The target is small nuclear ribonucleoprotein Sm D2 from Oxymonadida.

Target sequence: MQASGVSEEKVENKDDFTTGPLAVLYHSVKEHSQIFVHLRNNRKLLGRVKAFDRHMNLVMENVKEYWTEYPRKGKGLKRGKPVNKDRYHAKLFLRGDSVVVIVRNPHA

Starting binder: DYLEFSEEELEELIEEFAEEVKDTDEDEEIQEAFQRLLRRLGLGSYDALPNPEFLRRYPERGADQLFNVLDELIEEAMEEEEEEEAHQ

Computed backbone of the complex, before any changes:
Amino acid sequence: MQASGVSEEKVENKDDFTTGPLAVLYHSVKEHSQIFVHLRNNRKLLGRVKAFDRHMNLVMENVKEYWTEYPRKGKGLKRGKPVNKDRYHAKLFLRGDSVVVIVRNPHA
Amino acid sequence: DYLEFSEEELEELIEEFAEEVKDTDEDEEIQEAFQRLLRRLGLGSYDALPNPEFLRRYPERGADQLFNVLDELIEEAMEEEEEEEAHQ
Repeated sequence: MQASGVSEEKVENKDDFTTGPLAVLYHSVKEHSQIFVHLRNNRKLLGRVKAFDRHMNLVMENVKEYWTEYPRKGKGLKRGKPVNKDRYHAKLFLRGDSVVVIVRNPHA
Repeated sequence: DYLEFSEEELEELIEEFAEEVKDTDEDEEIQEAFQRLLRRLGLGSYDALPNPEFLRRYPERGADQLFNVLDELIEEAMEEEEEEEAHQ
């Protein structure tokens, strides 16, 4: 139903998309900015979100994946220094159930 | 030990948050509860979104993973605050 010629007042602005649980993702997509995604396997992703849904399924681009390895696996004798690793992914689909927390990049 | 969160203290706060997640289906309420948790930890400037389905599905794993995330954010917040406050 549409009242002929009567527009519904902008009660439902874009504010609905900028508030609530999706605001972090909405801003990232709109601004082409990066976010951090903390994964349940203790890895972090830093990248740009291209698309998302309400279950936090993400399509990401230009993603840097960060993790730490502990070299004494297999040696068992001495704890070596942790080694920080990273890997680049040009495109990445991420299921929402892998996500622990999404943080808007607070880098200033 | 007042400034250092014990593992028990942080775990208790996370479990309290997780219980709110279980009792609430409204995403906005869950986000507000997480923001309250962040403020209690000194992370009120962070804009972050938790995954409540993960926490409900994996209560012990979720708490452990959230502990690691929050501990890291606390460290970052303290470093940022130190840089800004050092020029007062």

All structures and outcomes below are a model's predictions, and none has been measured.

## Mutant 1: D47W/R57N/Q65M/E80W

Binder Asp47 forms a salt bridge with target Arg104, and Gln65 hydrogen-bonds to target Arg40's backbone, while Arg57 and Glu80 only graze the target. What does replacing all four do?

Prediction: Affinity is expected to hold level, and the parent stays. Trp47 keeps a backbone bond to Arg104 and meets target Pro21 and Val24, while Trp80 reaches target His107. This packing may offset the lost salt bridge and Arg40 bond.

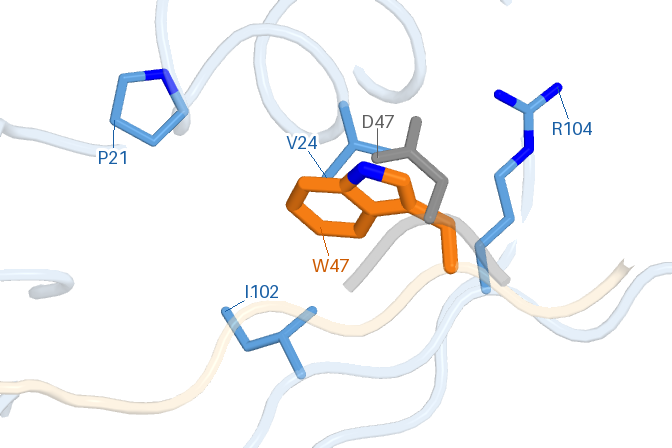
D47W beside target Pro21, Val24 and Arg104, with the old side chain gray, the new one orange and target residues blue. Dashes in these pictures mark polar contacts in a single prediction; the text counts only contacts that most of the models share.

## Mutant 2: F34W/E53D

Binder Phe34 rests on target Val101, and Glu53 brushes target His55. Do a larger ring and a shorter acid help?

Prediction: The pair underperforms in silico and is dropped. Trp34 still meets Val101 and Asp53 hydrogen-bonds to His55, but binder Gln31 loses its packing against target Pro21, a possible cost.

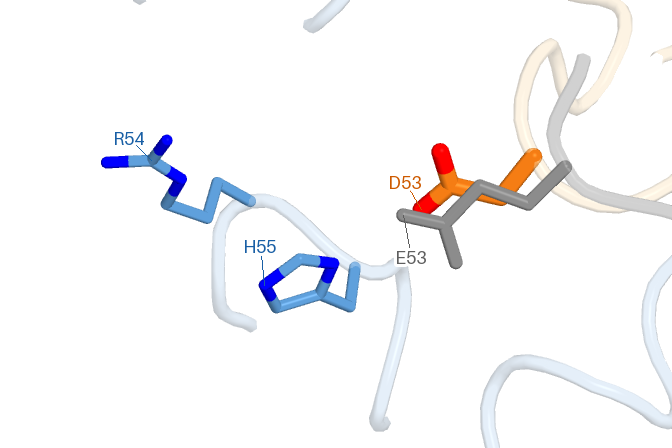
E53D near target Arg54 and His55.

## Mutant 3: Y46F/Y58P

Binder Tyr46 lies against target Val103, and Tyr58 skims target Arg40. Do these loop tyrosines matter?

Prediction: The model sees little difference, so both stay. Phe46 loosens on Val103 and Pro58 has no lasting contact, but binder Pro59 settles against Arg40, perhaps compensating.

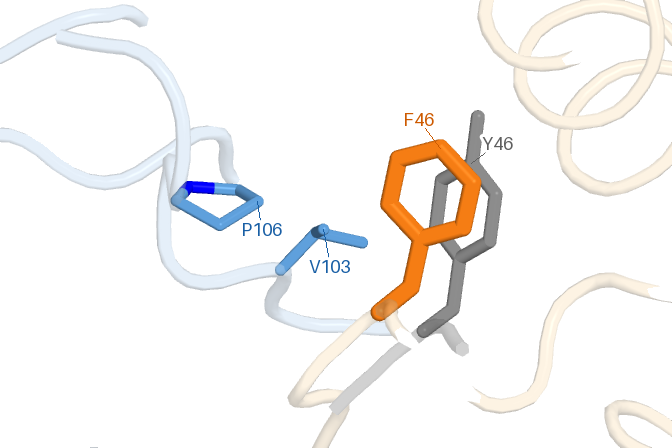
Y46F near target Val103 and Pro106.

## Mutant 4: D47E/L49I/F54Q/V69E

Binder Asp47 and Leu49 pair with the target's backbone at Arg104 and Ile102. Phe54 covers target Arg40 and Val100, and Val69 covers target His38 and Val101. What if all four change?

Prediction: This mutant is far less likely to bind, by the model, and is discarded. It cannot be placed reliably on the target. Polar groups facing the valines are a plausible cause, though no edit is isolated.

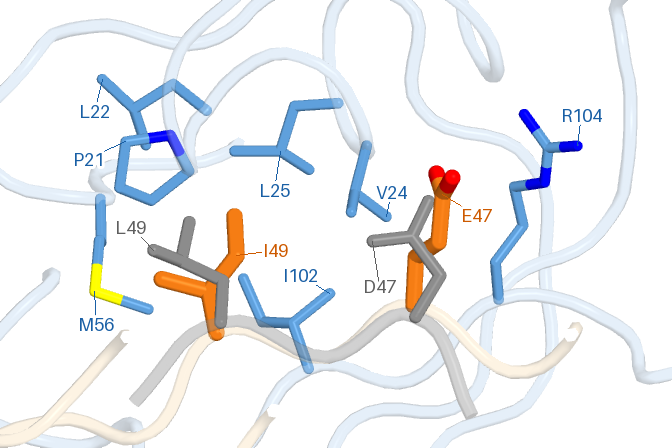
L49I and D47E with target Pro21, Met56, Ile102 and Arg104.

## Mutant 5: Q31N/Q65D

Binder Gln31 touches target Pro21, while Gln65 contacts target Arg40 and Val100. How do shorter side chains fare?

Prediction: They outperform in silico, and this becomes the parent. Asn31 eases away from Pro21, while Asp65 stays against Arg40 and hydrogen-bonds to target Asn41's backbone. An acid may suit the positive arginine, though either edit could be responsible.

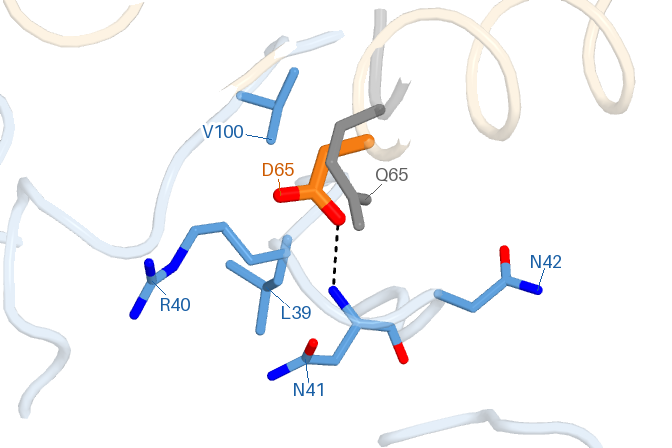
Q65D among target Arg40, Asn41, Asn42 and Val100.

## Mutant 6: E80K

Binder Glu80, in the last helix, just reaches target His107. What does reversing its charge do?

Prediction: Expected affinity is about the same, and Glu80 stays. Lys80 finds no steady partner, suggesting that this position contributes little.

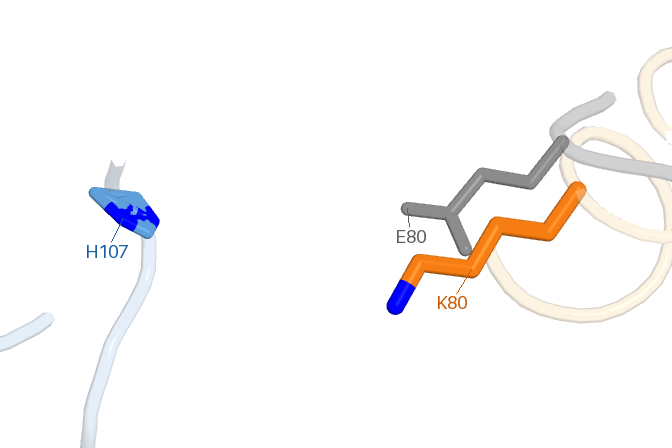
E80K near target His107.

## Mutant 7: N51R

Binder Asn51, in a loop, nestles against target Met56 and hydrogen-bonds to the backbone of target Gly96, Val99 and Val100. Can arginine take its place?

Prediction: The edit is expected to reduce affinity sharply and is rejected. The model finds no dependable binding arrangement. Asparagine's short amide probably fits this stretch of backbone in a way that long, charged arginine cannot.

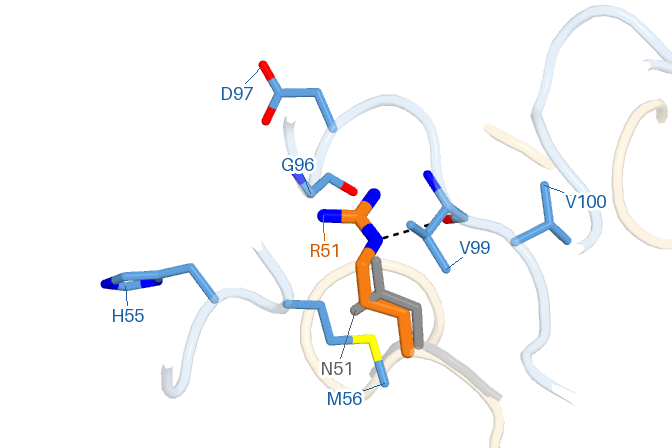
N51R with target Met56, Gly96, Val99 and Val100.

## Mutant 8: L49D

Leu49, on the binder's strand, sits against target Pro21, Leu22, Val24 and Met56. What happens with an acid among these nonpolar neighbors?

Prediction: Binding is more likely, by the model, and L49D is carried forward. Asp49 gives up Leu22 and Met56, keeps the backbone pairing with target Ile102, and adds hydrogen bonds to the backbone of target Ala23 and Val24. These lie at the start of a helix, where free backbone NH groups welcome a negative charge, so the aspartate probably caps it.

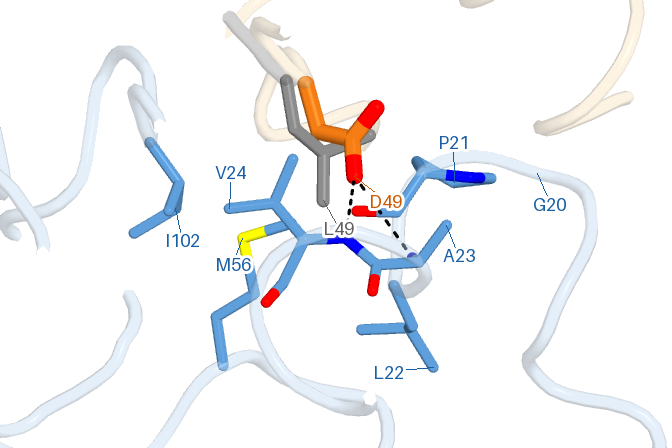
L49D beside target Pro21, Ala23, Val24 and Ile102.

## Mutant 9: E28D/E53D/F54W/E72D

Binder Glu28 skirts target Thr19 to Pro21, Glu53 now bonds to target His55, Phe54 covers target Arg40 and Val100, and Glu72 pairs with target Lys44. What comes of shorter acids and a bigger ring?

Prediction: The combination underperforms in silico, leaving the parent in place. Most contacts survive, but Asp53 keeps only the hydrogen bond to His55. Losing the packing there may contribute.

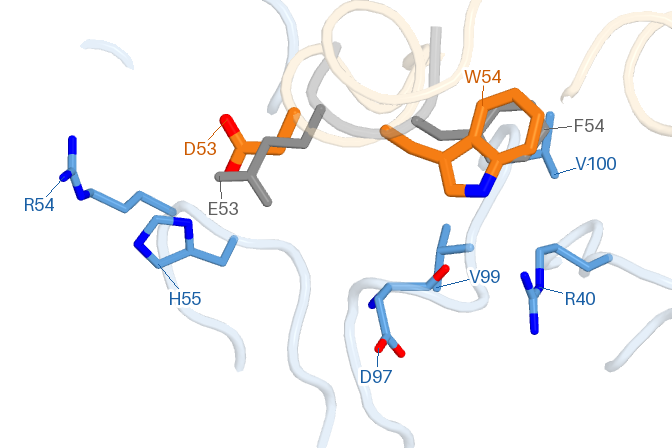
F54W and E53D with target Arg40, His55 and Val100.

## Mutant 10: E28V/P50V/N68F/E72D

Binder Glu28 and Pro50 lightly touch target Pro21 and nearby surface, Asn68 grazes target Asn42, and Glu72 pairs with target Lys44. How does a more hydrophobic set do?

Prediction: It is expected to enhance affinity and becomes the parent. Phe68 lies against Asn42, Asp72 keeps the salt bridge, and both valines make only slight contact. Binder Asp27 and Glu80 also engage target Pro21 and His107, respectively, so the gain may have several sources.

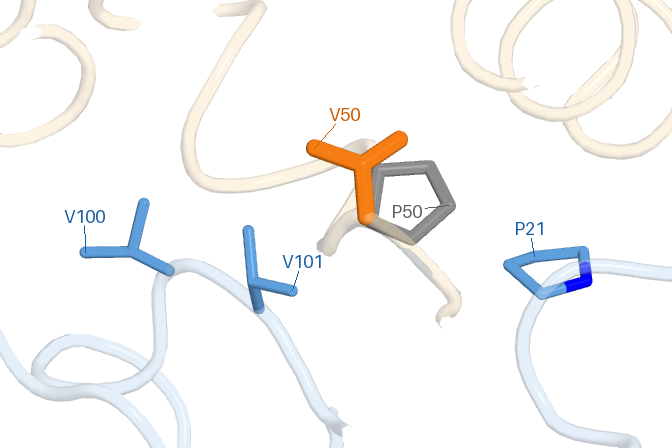
P50V near target Pro21, Val100 and Val101.

## Mutant 11: V28T/D49Y

Binder Val28 brushes the target loop at Pro21, and Asp49 bonds to the helix just beyond. Do threonine and tyrosine suit these spots?

Prediction: The model makes this mutant less likely to bind, and it is set aside. Tyr49 lies against target Gly20, Pro21 and Val24 without the helix-capping bonds, and binder Asp27, Asn31 and Pro52 lose their packing on Pro21. Either loss could matter.

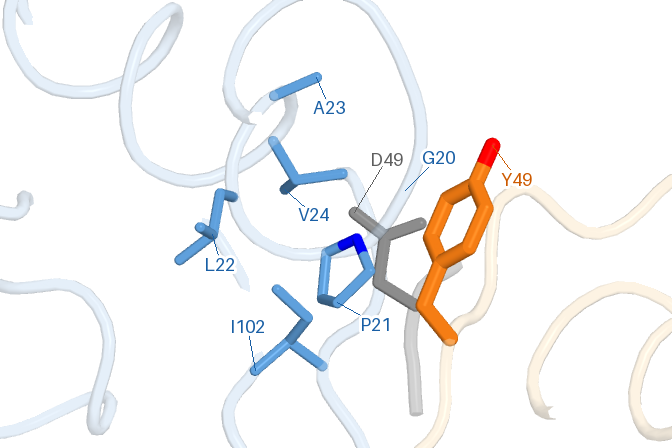
D49Y beside target Gly20, Pro21, Ala23 and Val24.

## Mutant 12: E53T/F68H

Binder Glu53 leans on and hydrogen-bonds to target His55, while Phe68 meets target Asn42. What if both shrink?

Prediction: Reduced affinity is expected, so neither edit is kept. His68 still meets Asn42, but Thr53 loses His55, perhaps for lack of reach.

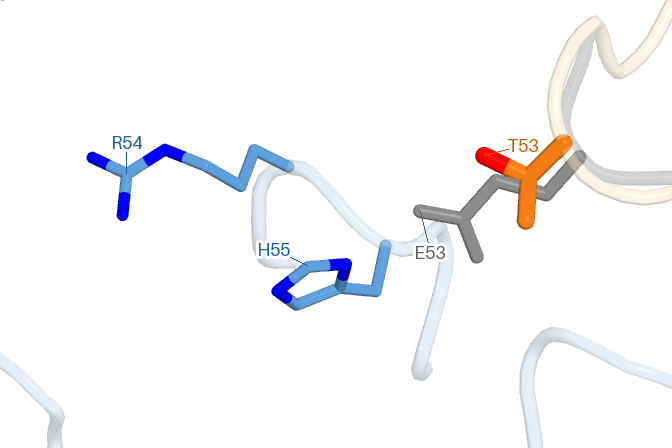
E53T near target Arg54 and His55.

## Mutant 13: Q35R/R61E

Binder Gln35 has no stable target contact, and Arg61 sits at the edge of target Arg40. Does charge matter this far out?

Prediction: The mutant outperforms the parent in silico and replaces it. Arg35 only grazes target Val24, as Glu61 does Arg40, but binder Tyr58 now rests against Arg40. Relieving repulsion between Arg61 and Arg40 is one possible explanation.

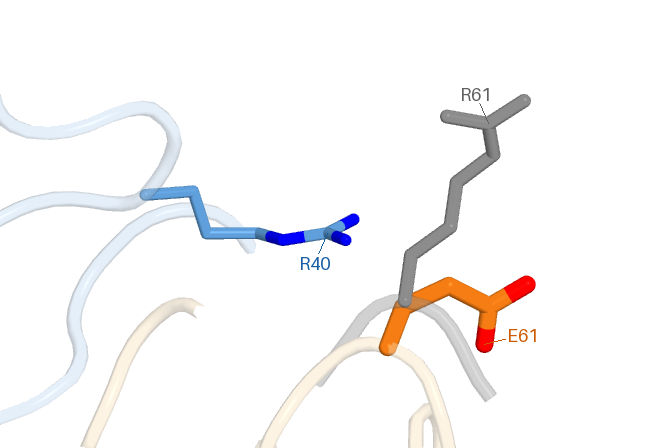
R61E near target Arg40.

## Mutant 14: P52A/E76D

Binder Pro52 sits against target Pro21, while Glu76 has no steady target partner. What does trimming them do?

Prediction: Binding becomes less likely, by the model, and the parent stays. Ala52 loses Pro21, and Asp76 scarcely reaches target Lys44. Proline may supply useful rigidity as well as contact.

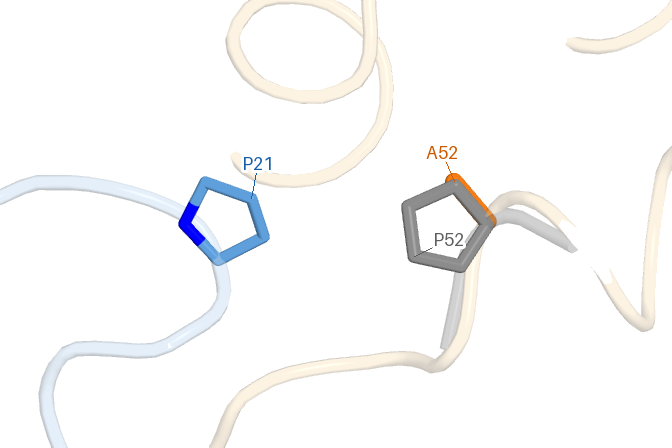
P52A near target Pro21.

## Mutant 15: Y58E

Binder Tyr58 lies against target Arg40. How does an opposite charge compare with a ring?

Prediction: Glutamate underperforms in silico and is not kept, although it forms a salt bridge with Arg40. Packing may be worth more here than another charge pair. That also fits mutant 3, where binder Pro59 supplies packing in the tyrosine's absence.

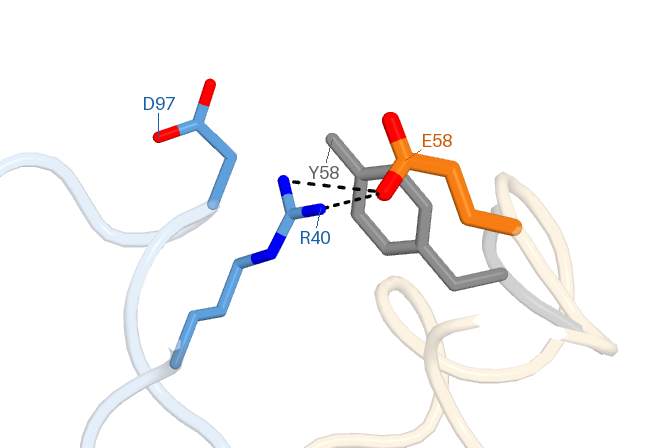
Y58E with target Arg40 and Asp97.

## Mutant 16: D47G/D49N

Binder Asp47 lies along target Arg104, and Asp49 bonds to the backbone of target Ala23 and Val24. What follows from removing both charges?

Prediction: A large drop in affinity is expected, and the pair is rejected. The backbone pairing survives, but Gly47 loses the packing on Arg104 and Asn49 loses the Ala23 bond. A weaker helix cap and a more flexible strand may both contribute.

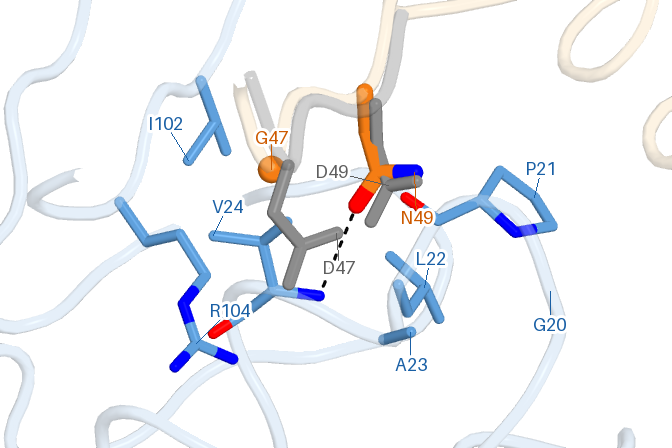
D49N and D47G with target Ala23, Val24, Ile102 and Arg104.

## What the target wants

The best design is mutant 13, which carries E28V/Q31N/Q35R/L49D/P50V/R61E/Q65D/N68F/E72D and far outperforms the starting binder in silico.

Final binder: DYLEFSEEELEELIEEFAEEVKDTDEDVEINEAFRRLLRRLGLGSYDADVNPEFLRRYPEEGADDLFFVLDDLIEEAMEEEEEEEAHQ

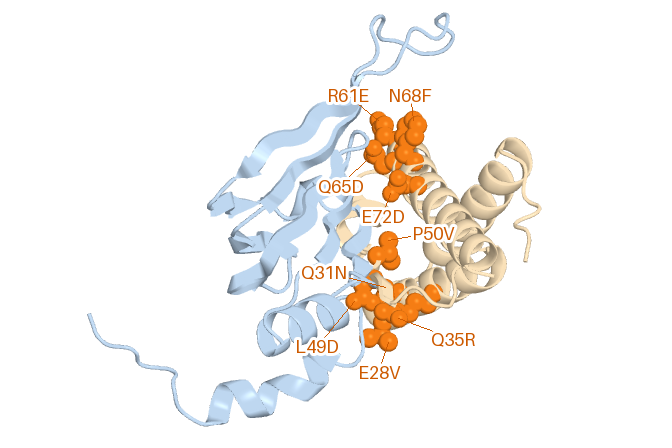
The final complex, with the target pale blue, the binder pale orange and side chains that differ from the start as orange spheres.

The predictions favor a binder that satisfies the target's backbone. Binder positions 47 and 49 pair with target Arg104 and Ile102, Asp49 appears to cap the target helix at Ala23 and Val24, and Asn51 bonds to target Gly96, Val99 and Val100. Single edits support these short polar side chains at 49 and 51.

Around that core, the model favors hydrophobic binder residues at 34, 54 and 69 over target Val100 and Val101, with Pro52 against target Pro21. Target Arg40 is best served by rings at binder 54 and 58 and acids at 61 and 65. Binder Glu53 meets target His55, Phe68 meets target Asn42, and an acid at 72 pairs with target Lys44. Most of these preferences come from combined edits and are less certain.

The predictions argue against arginine at binder position 51 and glutamate at 58. More tentatively, they disfavor replacing Asp49, shortening Glu53, putting glycine at 47, or turning polar side chains toward the target's Val100 and Val101.